Nanobody design against a Bacillaceae site-specific integrase

The binder covers a largely helical face of a site-specific integrase from Bacillaceae, together with the neighbouring loops. Nonpolar side chains and a tryptophan lie on this surface among many lysines and arginines. All structures here are computed, and each change in binding is a model's prediction about the interface, not a measurement.

Target sequence, possibly a single domain of the protein: MISSKKYWQSTHETIPAQTKMILNEYLLSLKMENKAVATIIKYRWILEKFLSECTTPLEKLTSNDVRRWLDEFSARRKPKTVDLVLATLSSFFYFCLDEEYMETTVMKKRWKPKIPQALPKYLDEFEYVRVKRTAE

Starting nanobody, 119 residues: QVQLVESGGGLVQAGGSLRLSCTASGRTSDIFFYAWFRQAPGKEREFLATVEVDSDDTYYMDSVKGRFTISRDKGKNTVYLQMDSLKPEDTAVYYCTADIATRIDEEYWGQGTQVTVSS

Modelled complex:
Amino acid sequence: MISSKKYWQSTHETIPAQTKMILNEYLLSLKMENKAVATIIKYRWILEKFLSECTTPLEKLTSNDVRRWLDEFSARRKPKTVDLVLATLSSFFYFCLDEEYMETTVMKKRWKPKIPQALPKYLDEFEYVRVKRTAE
Amino acid sequence: QVQLVESGGGLVQAGGSLRLSCTASGRTSDIFFYAWFRQAPGKEREFLATVEVDSDDTYYMDSVKGRFTISRDKGKNTVYLQMDSLKPEDTAVYYCTADIATRIDEEYWGQGTQVTVSS
């Protein structure tokens, strides 16, 4: 009963048990970083959709698996939604690499929009986020 | 900015039904999903359900699955929470939220509507 009320804990029935445990470890890490409630719910929703529709174990997951899911997911969605999903998947897979649940990255930089080099806003945001994480 | 106004709360007997509404205004075109939460006095906010705007895909927590239904009226920028088979433990302030497909730490909440379920 108490565990079913935790917004940072997935009980999604379709997600394989081992994968769901890793997802819940990730969501708890966001909670421990004091991320906003809506941010954690948004990331949980995205990851539950991905992991329930792509049930390949994380240790066997490939870039082609992720790309195929992304192509289907994006077909009728706004570019901003797709960019959010890419950021969310990247954050989760980085966590999986850092915790050694995965041995290689499955995300490709070419999936993100190109940004003019004169003022690379995306690079500033990614650099800032990476610095905050490592400082922990 | 997005403003959210909840309505439809009230007093109902156990086993009864209520339908909550949440109307969004402002920059609504970038909304990724709507969600419903509730909070009883002295307890943490509890996530209940979401609907994703582009697909109308829905998700429910086990505590409300089968009893609560989230839906949308696209023409009115309104999201609903139909609550059936209400129990005294459903007594809480109910909040609707909107998430924008832009910034991770940006969230919008309504002021809430009280639901009281009497035995």
């Amino acid at each position: 009963m108490i565990s079913s009320k935790k917004y940072w804990q997935s009980t999604h029935e379709t997600i394989p048990a081992q994968t769901k445990m890793i997802l819940n470890e990730y969501l708890l890490s966001l909670k421990m970083e004091n991320k906003a409630v809506a941010t954690i719910i948004k990331y949980r929703w995205i990851l539950e959709k991905f992991l329930s529709e792509c049930t390949t174990p994380l240790e066997k997951l490939t870039s082609n698996d992720v790309r195929r899911w992304l192509d289907e997911f994006s077909a009728r969605r706004k570019p901003k939604t797709v960019d959010l999903v890419l950021a969310t998947l990247s954050s989760f897979f980085y966590f999986c690499l850092d915790e050694e649940y995965m041995e290689t990255t499955v995300m490709k930089k070419r999936w993100k929009p190109k940004i003019p080099q004169a003022l690379p806003k995306y690079l500033d945001e990614f650099e800032y986020v990476r610095v905050k994480r490592t400082a922990e | 900015q997005v403003q959210l106004v909840e309505s439809g709360g009230g007093l109902v007997q156990a086993g009864g039904s209520l339908r909550l509404s949440c109307t969004a205004s402002g920059r609504t075109s970038d909304i990724f999903f709507y969600a419903w939460f509730r909070q009883a006095p002295g307890k943490e906010r509890e996530f209940l359900a979401t609907v994703e705007v582009d697909s109308d895909d829905t998700y429910y927590m086990d505590s409300v699955k089968g009893r609560f239904t989230i839906s949308r009226d696209k023409g009115k920028n309104t999201v609903y929470l139909q609550m059936d088979s209400l129990k005294p433990e459903d007594t809480a302030v109910y909040y609707c939220t909107a998430d924008i497909a832009t910034r991770i730490d940006e969230e919008y909440w309504g002021q809430g509507t009280q639901v009281t379920v009497s035995s």

Numbering runs sequentially along each chain and follows no antibody scheme. At the start, the binder's Phe32 and Phe33 in CDR1 lie against the target's Lys42 and Trp45. Acidic CDR2 residues face the target's Lys49, Arg77 and Lys78, while CDR3 runs past its Ala36, Ala38 and Thr39. Each round makes replacements in the running best, initially this starting design, and is compared with it.

Round 1 tries Asp57→Arg + Ile104→Ala, and the predicted effect is strongly negative. Asp57 in CDR2 forms salt bridges with the target's Lys49 and Arg77, while Ile104 in CDR3 only grazes the target's Thr39 and Lys42. The variant cannot be placed reliably, so its contacts are unknown. Arginine facing positive charges is a plausible cause, though the two replacements are not separated.

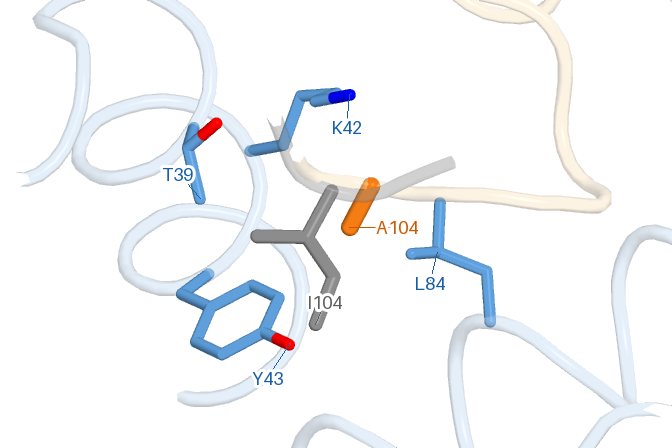
Ile104→Ala near target Thr39, Lys42, Tyr43 and Leu84, with the old side chain gray, the new one orange and the target's residues blue. Only one of the repeated predictions is pictured each time, with dashes for its possible hydrogen bonds; a bond that most other predictions lack is treated as absent in the text.

With Asp54→Thr + Asp57→Gln in round 2, the binder is predicted to bind much more weakly. Asp54 in CDR2 rests against the target's Arg77 and holds its Lys78 through a salt bridge and a backbone hydrogen bond. No dependable pose emerges, but removing two negative charges beside this basic patch may be the cost.

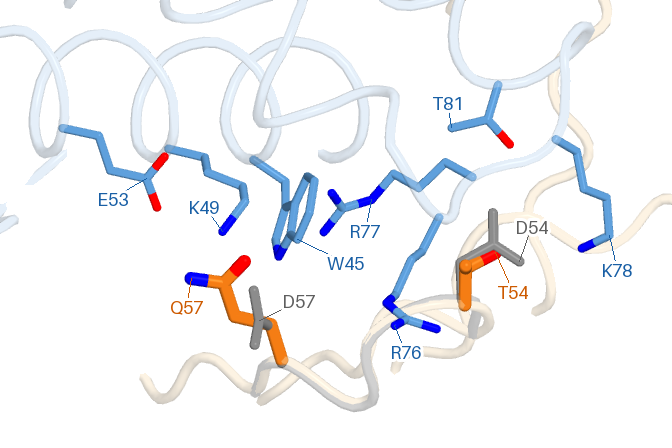
Asp54→Thr + Asp57→Gln, laid onto the earlier pose, near target Trp45, Lys49, Arg77 and Lys78.

Round 3 makes Glu52→Asp alone, with a negative predicted effect. Glu52 in CDR2 lies on the target's Trp45 and pairs with its Arg77. Aspartate keeps the charge but is one methylene shorter, which suggests that reach matters here. The variant's pose is too uncertain to confirm this.

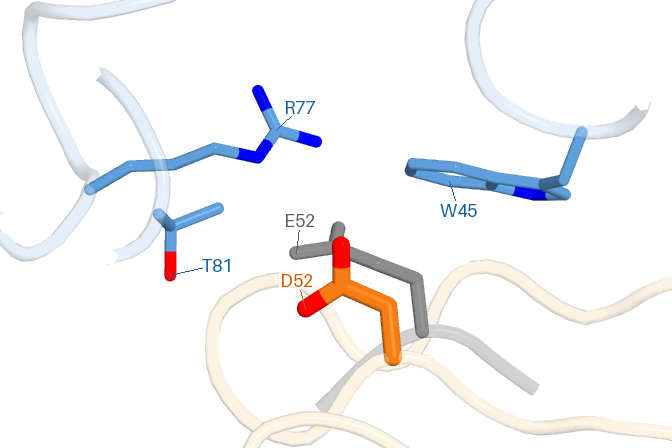
Glu52→Asp near target Trp45, Arg77 and Thr81.

In round 4, Glu52→Asp + Asp105→Met is predicted to bind far more weakly, with no trustworthy pose. Asp105 in CDR3 hydrogen-bonds to the target's Thr39, a role methionine fills poorly. The drop exceeds that for Glu52→Asp alone, so the methionine probably adds a penalty.

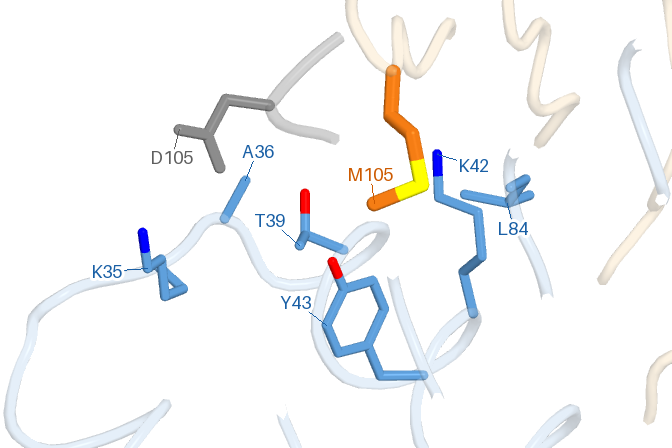
Asp105→Met, laid onto the earlier pose, near target Ala36, Thr39 and Lys42.

Round 5 pairs Thr50→Ile + Asp54→Gly in CDR2, and the predicted effect is negative. Thr50 only brushes the target's Trp45. Isoleucine removes its hydroxyl, and glycine removes the carboxylate that holds the target's Lys78. The model finds no convincing placement, and either change could be responsible.

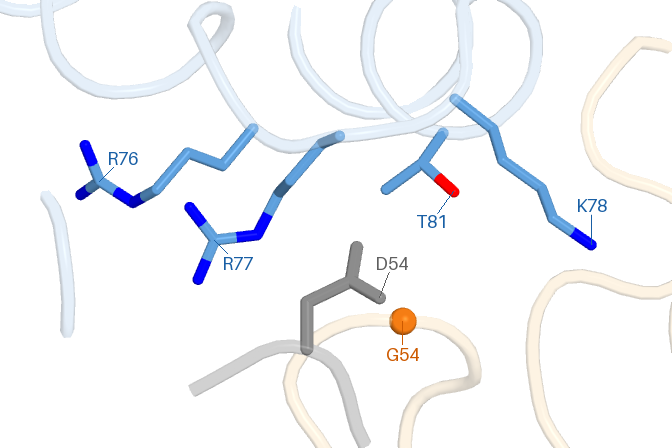
Asp54→Gly near target Arg76, Arg77, Lys78 and Thr81.

Asp57→Tyr, in round 6, is predicted to bind more weakly. The salt bridges to the target's Lys49 and Arg77 give way to a ring lying against its Trp45. The binder's Tyr59 also reaches that tryptophan, and its Ser29 and Asp54 gain contacts with the target's Lys78. These additions apparently do not repay the lost charge pairing.

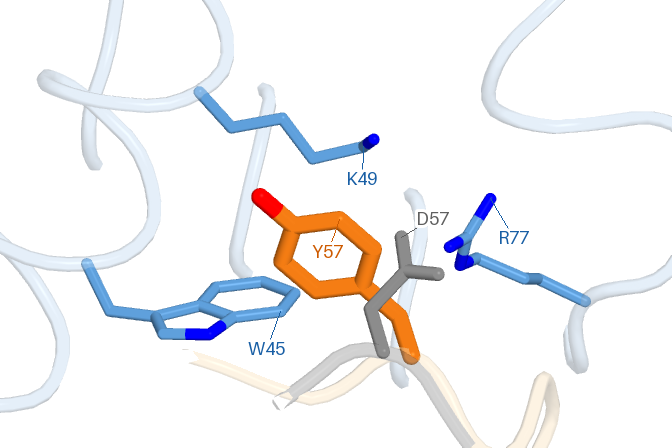
Asp57→Tyr near target Trp45, Lys49 and Arg77.

For Phe33→Met + Asp57→Pro in round 7, the predicted effect is strongly negative. Phe33 nestles against the target's Ile41, Lys42 and Trp45. Methionine lacks its flat aromatic face, while proline removes the charge at 57 and constrains the backbone. Both are plausible costs, and there is no reliable pose to tell them apart.

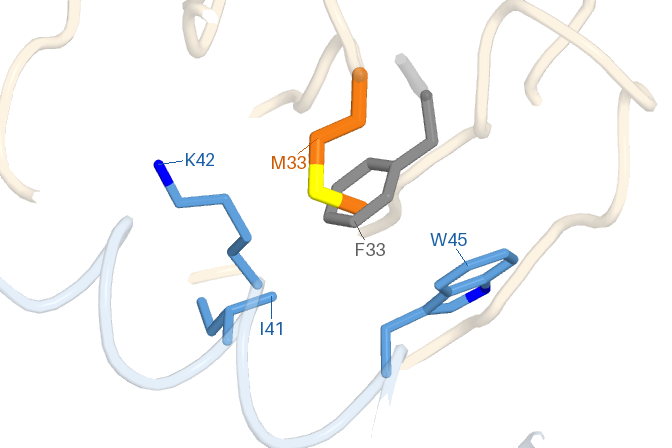
Phe33→Met near target Ile41, Lys42 and Trp45.

Round 8 tests Phe33→Leu + Asp54→Ser, which is predicted to bind more weakly. Leucine is smaller than the ring it replaces beside the target's Trp45, and serine cannot form a salt bridge with the target's Lys78. The placement is again uncertain, so these remain possible explanations only.

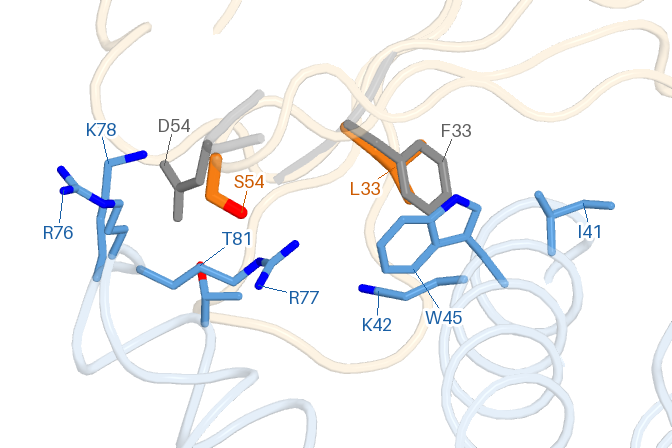
Phe33→Leu + Asp54→Ser, laid onto the earlier pose, near target Ile41, Lys42, Trp45, Arg77 and Lys78.

Round 9 brings Asp54→Tyr + Asp99→Trp and a negative predicted effect. Asp99 in CDR3 sits against the target's Ala38 and forms a salt bridge with its Lys42. Tryptophan may be too bulky there, and tyrosine gives up the charge at 54, but no credible pose is available to check either idea.

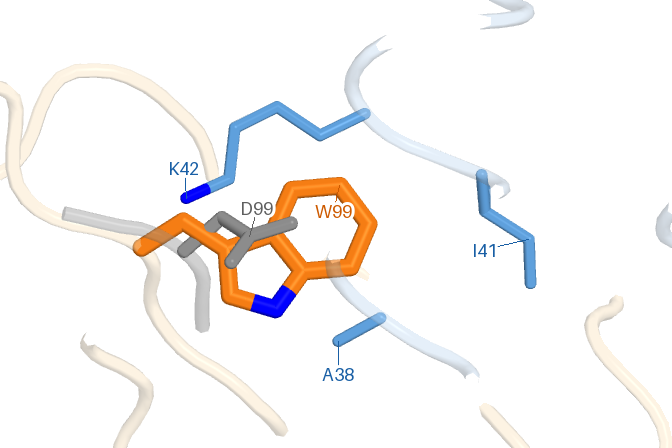
Asp99→Trp near target Ala38, Ile41 and Lys42.

Ser29→His in round 10 leaves predicted binding essentially unchanged. Both residues at this CDR1 position only skim the target's Lys78, as expected of a tolerant site at the rim. The binder's Ser55 loses its hydrogen bond to the target's Arg77 without evident cost. The replacement is not kept.

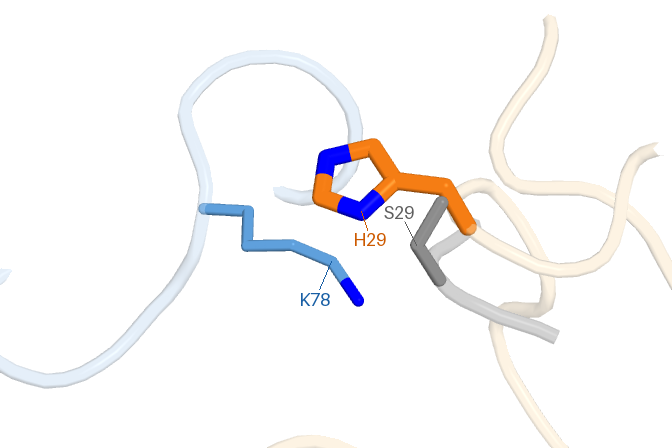
Ser29→His near target Lys78.

In round 11, Ser55→Thr + Tyr59→Asp has a neutral predicted effect. Thr55 lacks the serine's hydrogen bond to the target's Arg77. Asp59 trades the tyrosine's packing against the target's Arg44 for a salt bridge, but also comes close to the target's negative Glu48. Gains and losses may cancel, and the starting design remains the running best.

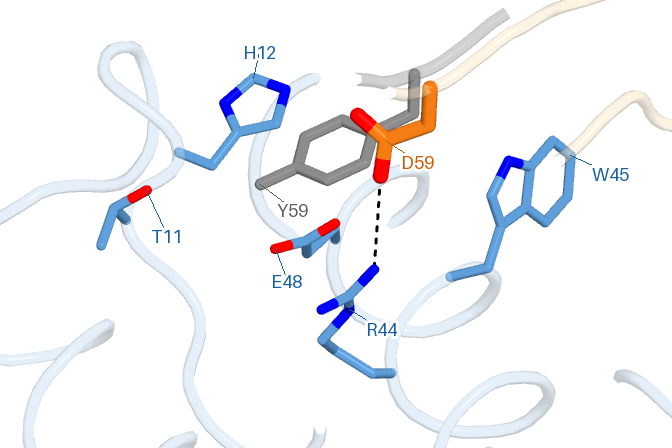
Tyr59→Asp near target Thr11, Arg44, Trp45 and Glu48.

Round 12 combines Asp57→Ser + Glu107→Lys, and the binder is predicted to bind much more weakly. Glu107 in CDR3 lies along the target's Ala36 and Ala38 and hydrogen-bonds to the latter's backbone. Lysine cannot accept such a bond, and the pair makes the binder more positive against a basic surface. This reading is tentative, since no reliable pose results.

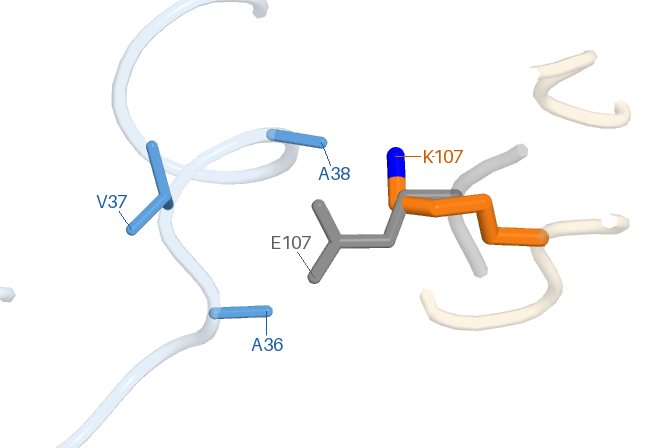
Glu107→Lys near target Ala36, Val37 and Ala38.

Round 13 makes Ile104→Ser + Glu106→Asp in CDR3, and the predicted effect is positive. Both original residues are barely in contact with the target. Ser104 now forms a backbone hydrogen bond to the target's Thr39, while Asp106 just reaches its Ala38. The binder's Ser29 also gains a backbone hydrogen bond to the target's Lys78. Smaller side chains may let the loop settle closer, though neither replacement is tested alone. This becomes the running best.

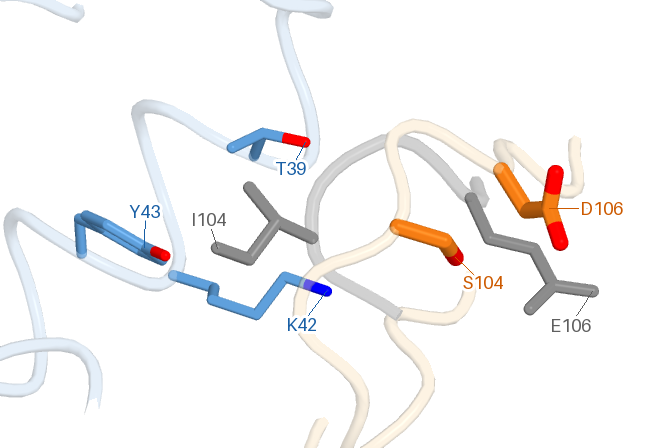
Ile104→Ser + Glu106→Asp near target Thr39, Lys42 and Tyr43.

With Ile100→Leu + Arg103→Pro in round 14, predicted binding stays about level. Position 100 in CDR3 hydrogen-bonds to the target's Lys42 through its backbone, which leucine does equally well. Pro103 rests on the target's Ala87, replacing the arginine's slight contacts with the target's Tyr43 and Leu84. The pair is not carried forward.

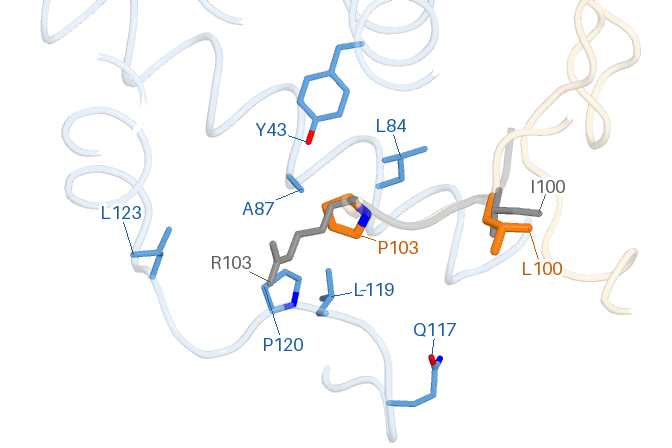
Ile100→Leu + Arg103→Pro with target Tyr43, Leu84 and Ala87 among the residues drawn.

Round 15 tries Glu52→Asp + Ser55→Gln, which is predicted to bind more weakly. Asp52 retains the contact with the target's Trp45 and the salt bridge to its Arg77, but no longer lies against that arginine. Gln55 leans on the same arginine without the serine's hydrogen bond. The binder's Asp54 loses its bonds to the target's Lys78, and its Ser104 loses the bond to target Thr39. Keeping the charge at 52 seems insufficient to preserve the surrounding fit.

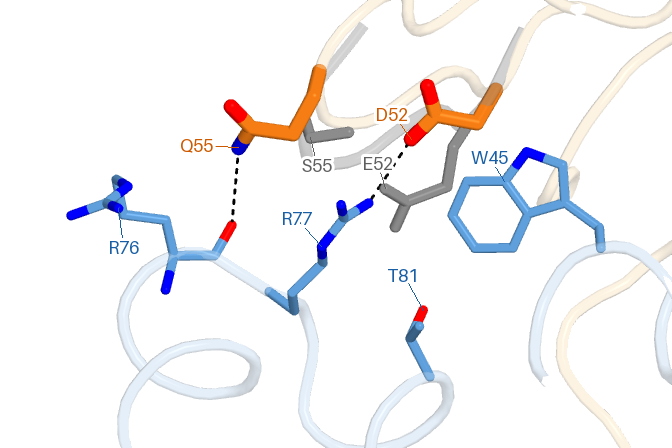
Glu52→Asp + Ser55→Gln near target Trp45, Arg76, Arg77 and Thr81.

Asp99→Gly + Ile100→Leu, in round 16, is predicted to bind more tightly. Glycine gives up the salt bridge to the target's Lys42 and hardly touches its Ala38, while Leu100 keeps the backbone bond to that lysine. The binder's Phe33 gains contact with target Ala38 but loses target Trp45, and framework Phe37 meets target Tyr7. The bond from binder Ser104 to target Thr39 is lost. Removing the side chain at 99 may make room for Phe33, but the mixed contacts do not clearly explain the gain or assign it to one replacement. Both enter the running best.

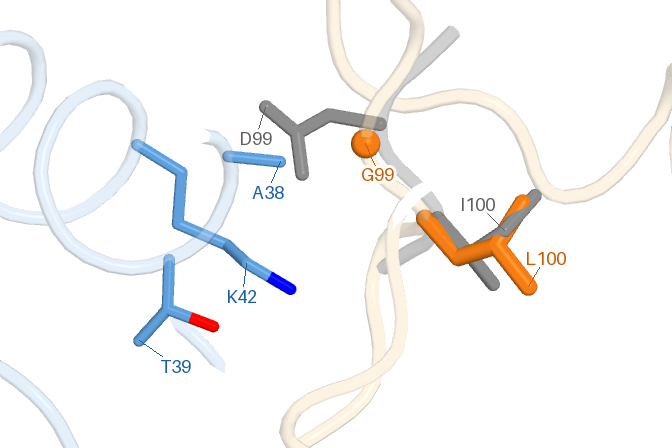
Asp99→Gly + Ile100→Leu near target Ala38, Thr39 and Lys42.

Round 17 tests Glu52→Asp + Leu100→Gln, with a strongly negative predicted effect. The binder shifts on the target. Asp52 leaves the target's Trp45 and Arg77 to pair with its Arg44, close to the like charge of its Glu48. Gln100 lacks the backbone bond to the target's Lys42. In CDR1, Phe32 loses the target's Ile46 and Thr81, and Asp30 switches from the target's Lys80 to its Lys78. The pair appears to unseat several loops at once.

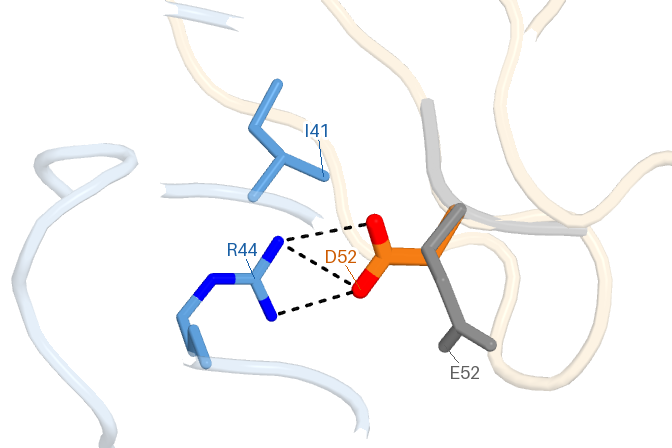
Glu52→Asp near target Ile41 and Arg44, with the old binder laid onto the new pose.

In round 18, Glu52→Gln has a positive predicted effect. Glutamine stays on the target's Trp45 and gives up the salt bridge to its Arg77. The binder's Phe33 returns to that tryptophan, and its Thr50 now both lies against it and hydrogen-bonds to it. Some contacts are lost, including those of framework Phe47 with the target's Ile41 and Arg44. Since glutamine matches glutamate in length and the shorter aspartate fares poorly, reach probably matters more than charge here. The replacement is kept.

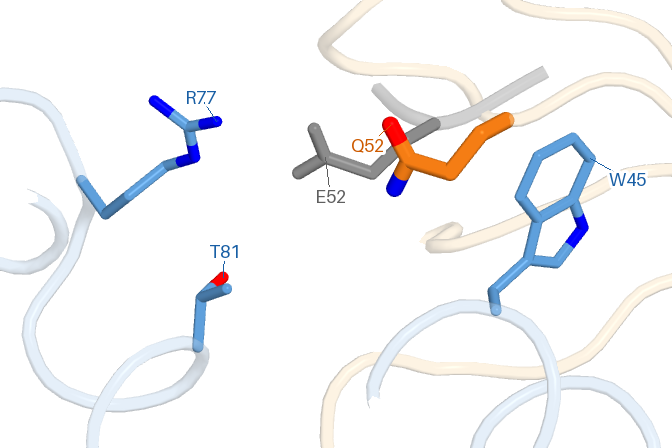
Glu52→Gln near target Trp45, Arg77 and Thr81.

The best design overall carries Glu52→Gln + Asp99→Gly + Ile100→Leu + Ile104→Ser + Glu106→Asp. It is predicted to bind far more tightly than the start, and its modelled interface is confident.

Final sequence: QVQLVESGGGLVQAGGSLRLSCTASGRTSDIFFYAWFRQAPGKEREFLATVQVDSDDTYYMDSVKGRFTISRDKGKNTVYLQMDSLKPEDTAVYYCTAGLATRSDDEYWGQGTQVTVSS

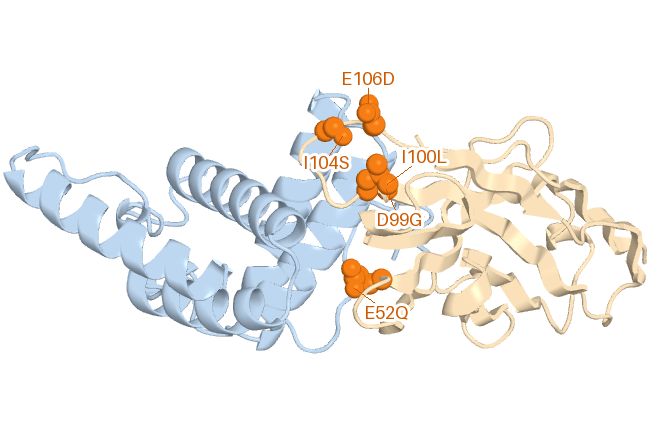
The whole final complex, with the target pale blue, the binder pale orange and side chains that differ from the start as orange spheres.

The predictions favor a binder that surrounds the target's Trp45, here with Phe32, Phe33, Thr50, Gln52 and Asp57. They support aromatic rings at 32 and 33 and a neutral, polar side chain of glutamine's length at 52, although Phe32 is never varied and Phe33 only in pairs. Framework Phe37, Phe47 and Trp109, also unvaried, extend the cover over the target's Tyr7, Val37 and Ile41.

In CDR3, the favored combination has glycine at 99, leucine at 100, serine at 104 and aspartate at 106. The backbone at binder positions 100, 102 and 104 hydrogen-bonds to the target's Lys42. The binder's Asp105 and Glu107 supply acceptors for the target's stretch from Ala36 to Thr39, while its Asp30 and Arg103 pair with the target's Lys80 and Asp83, respectively.

The predictions argue against aspartate at binder position 52 and, less directly, against bulk at 99 or added positive charge at 57 and 107. They also favor keeping Asp54 and Asp57: every variant replacing either fares worse, though mostly in pairs, and their starting salt bridges are absent from the final model. Other salt bridges, at 52 and 99, disappear as predicted binding improves, so close fit around the target's Trp45 and Lys42 appears to count for more than pairing every charge.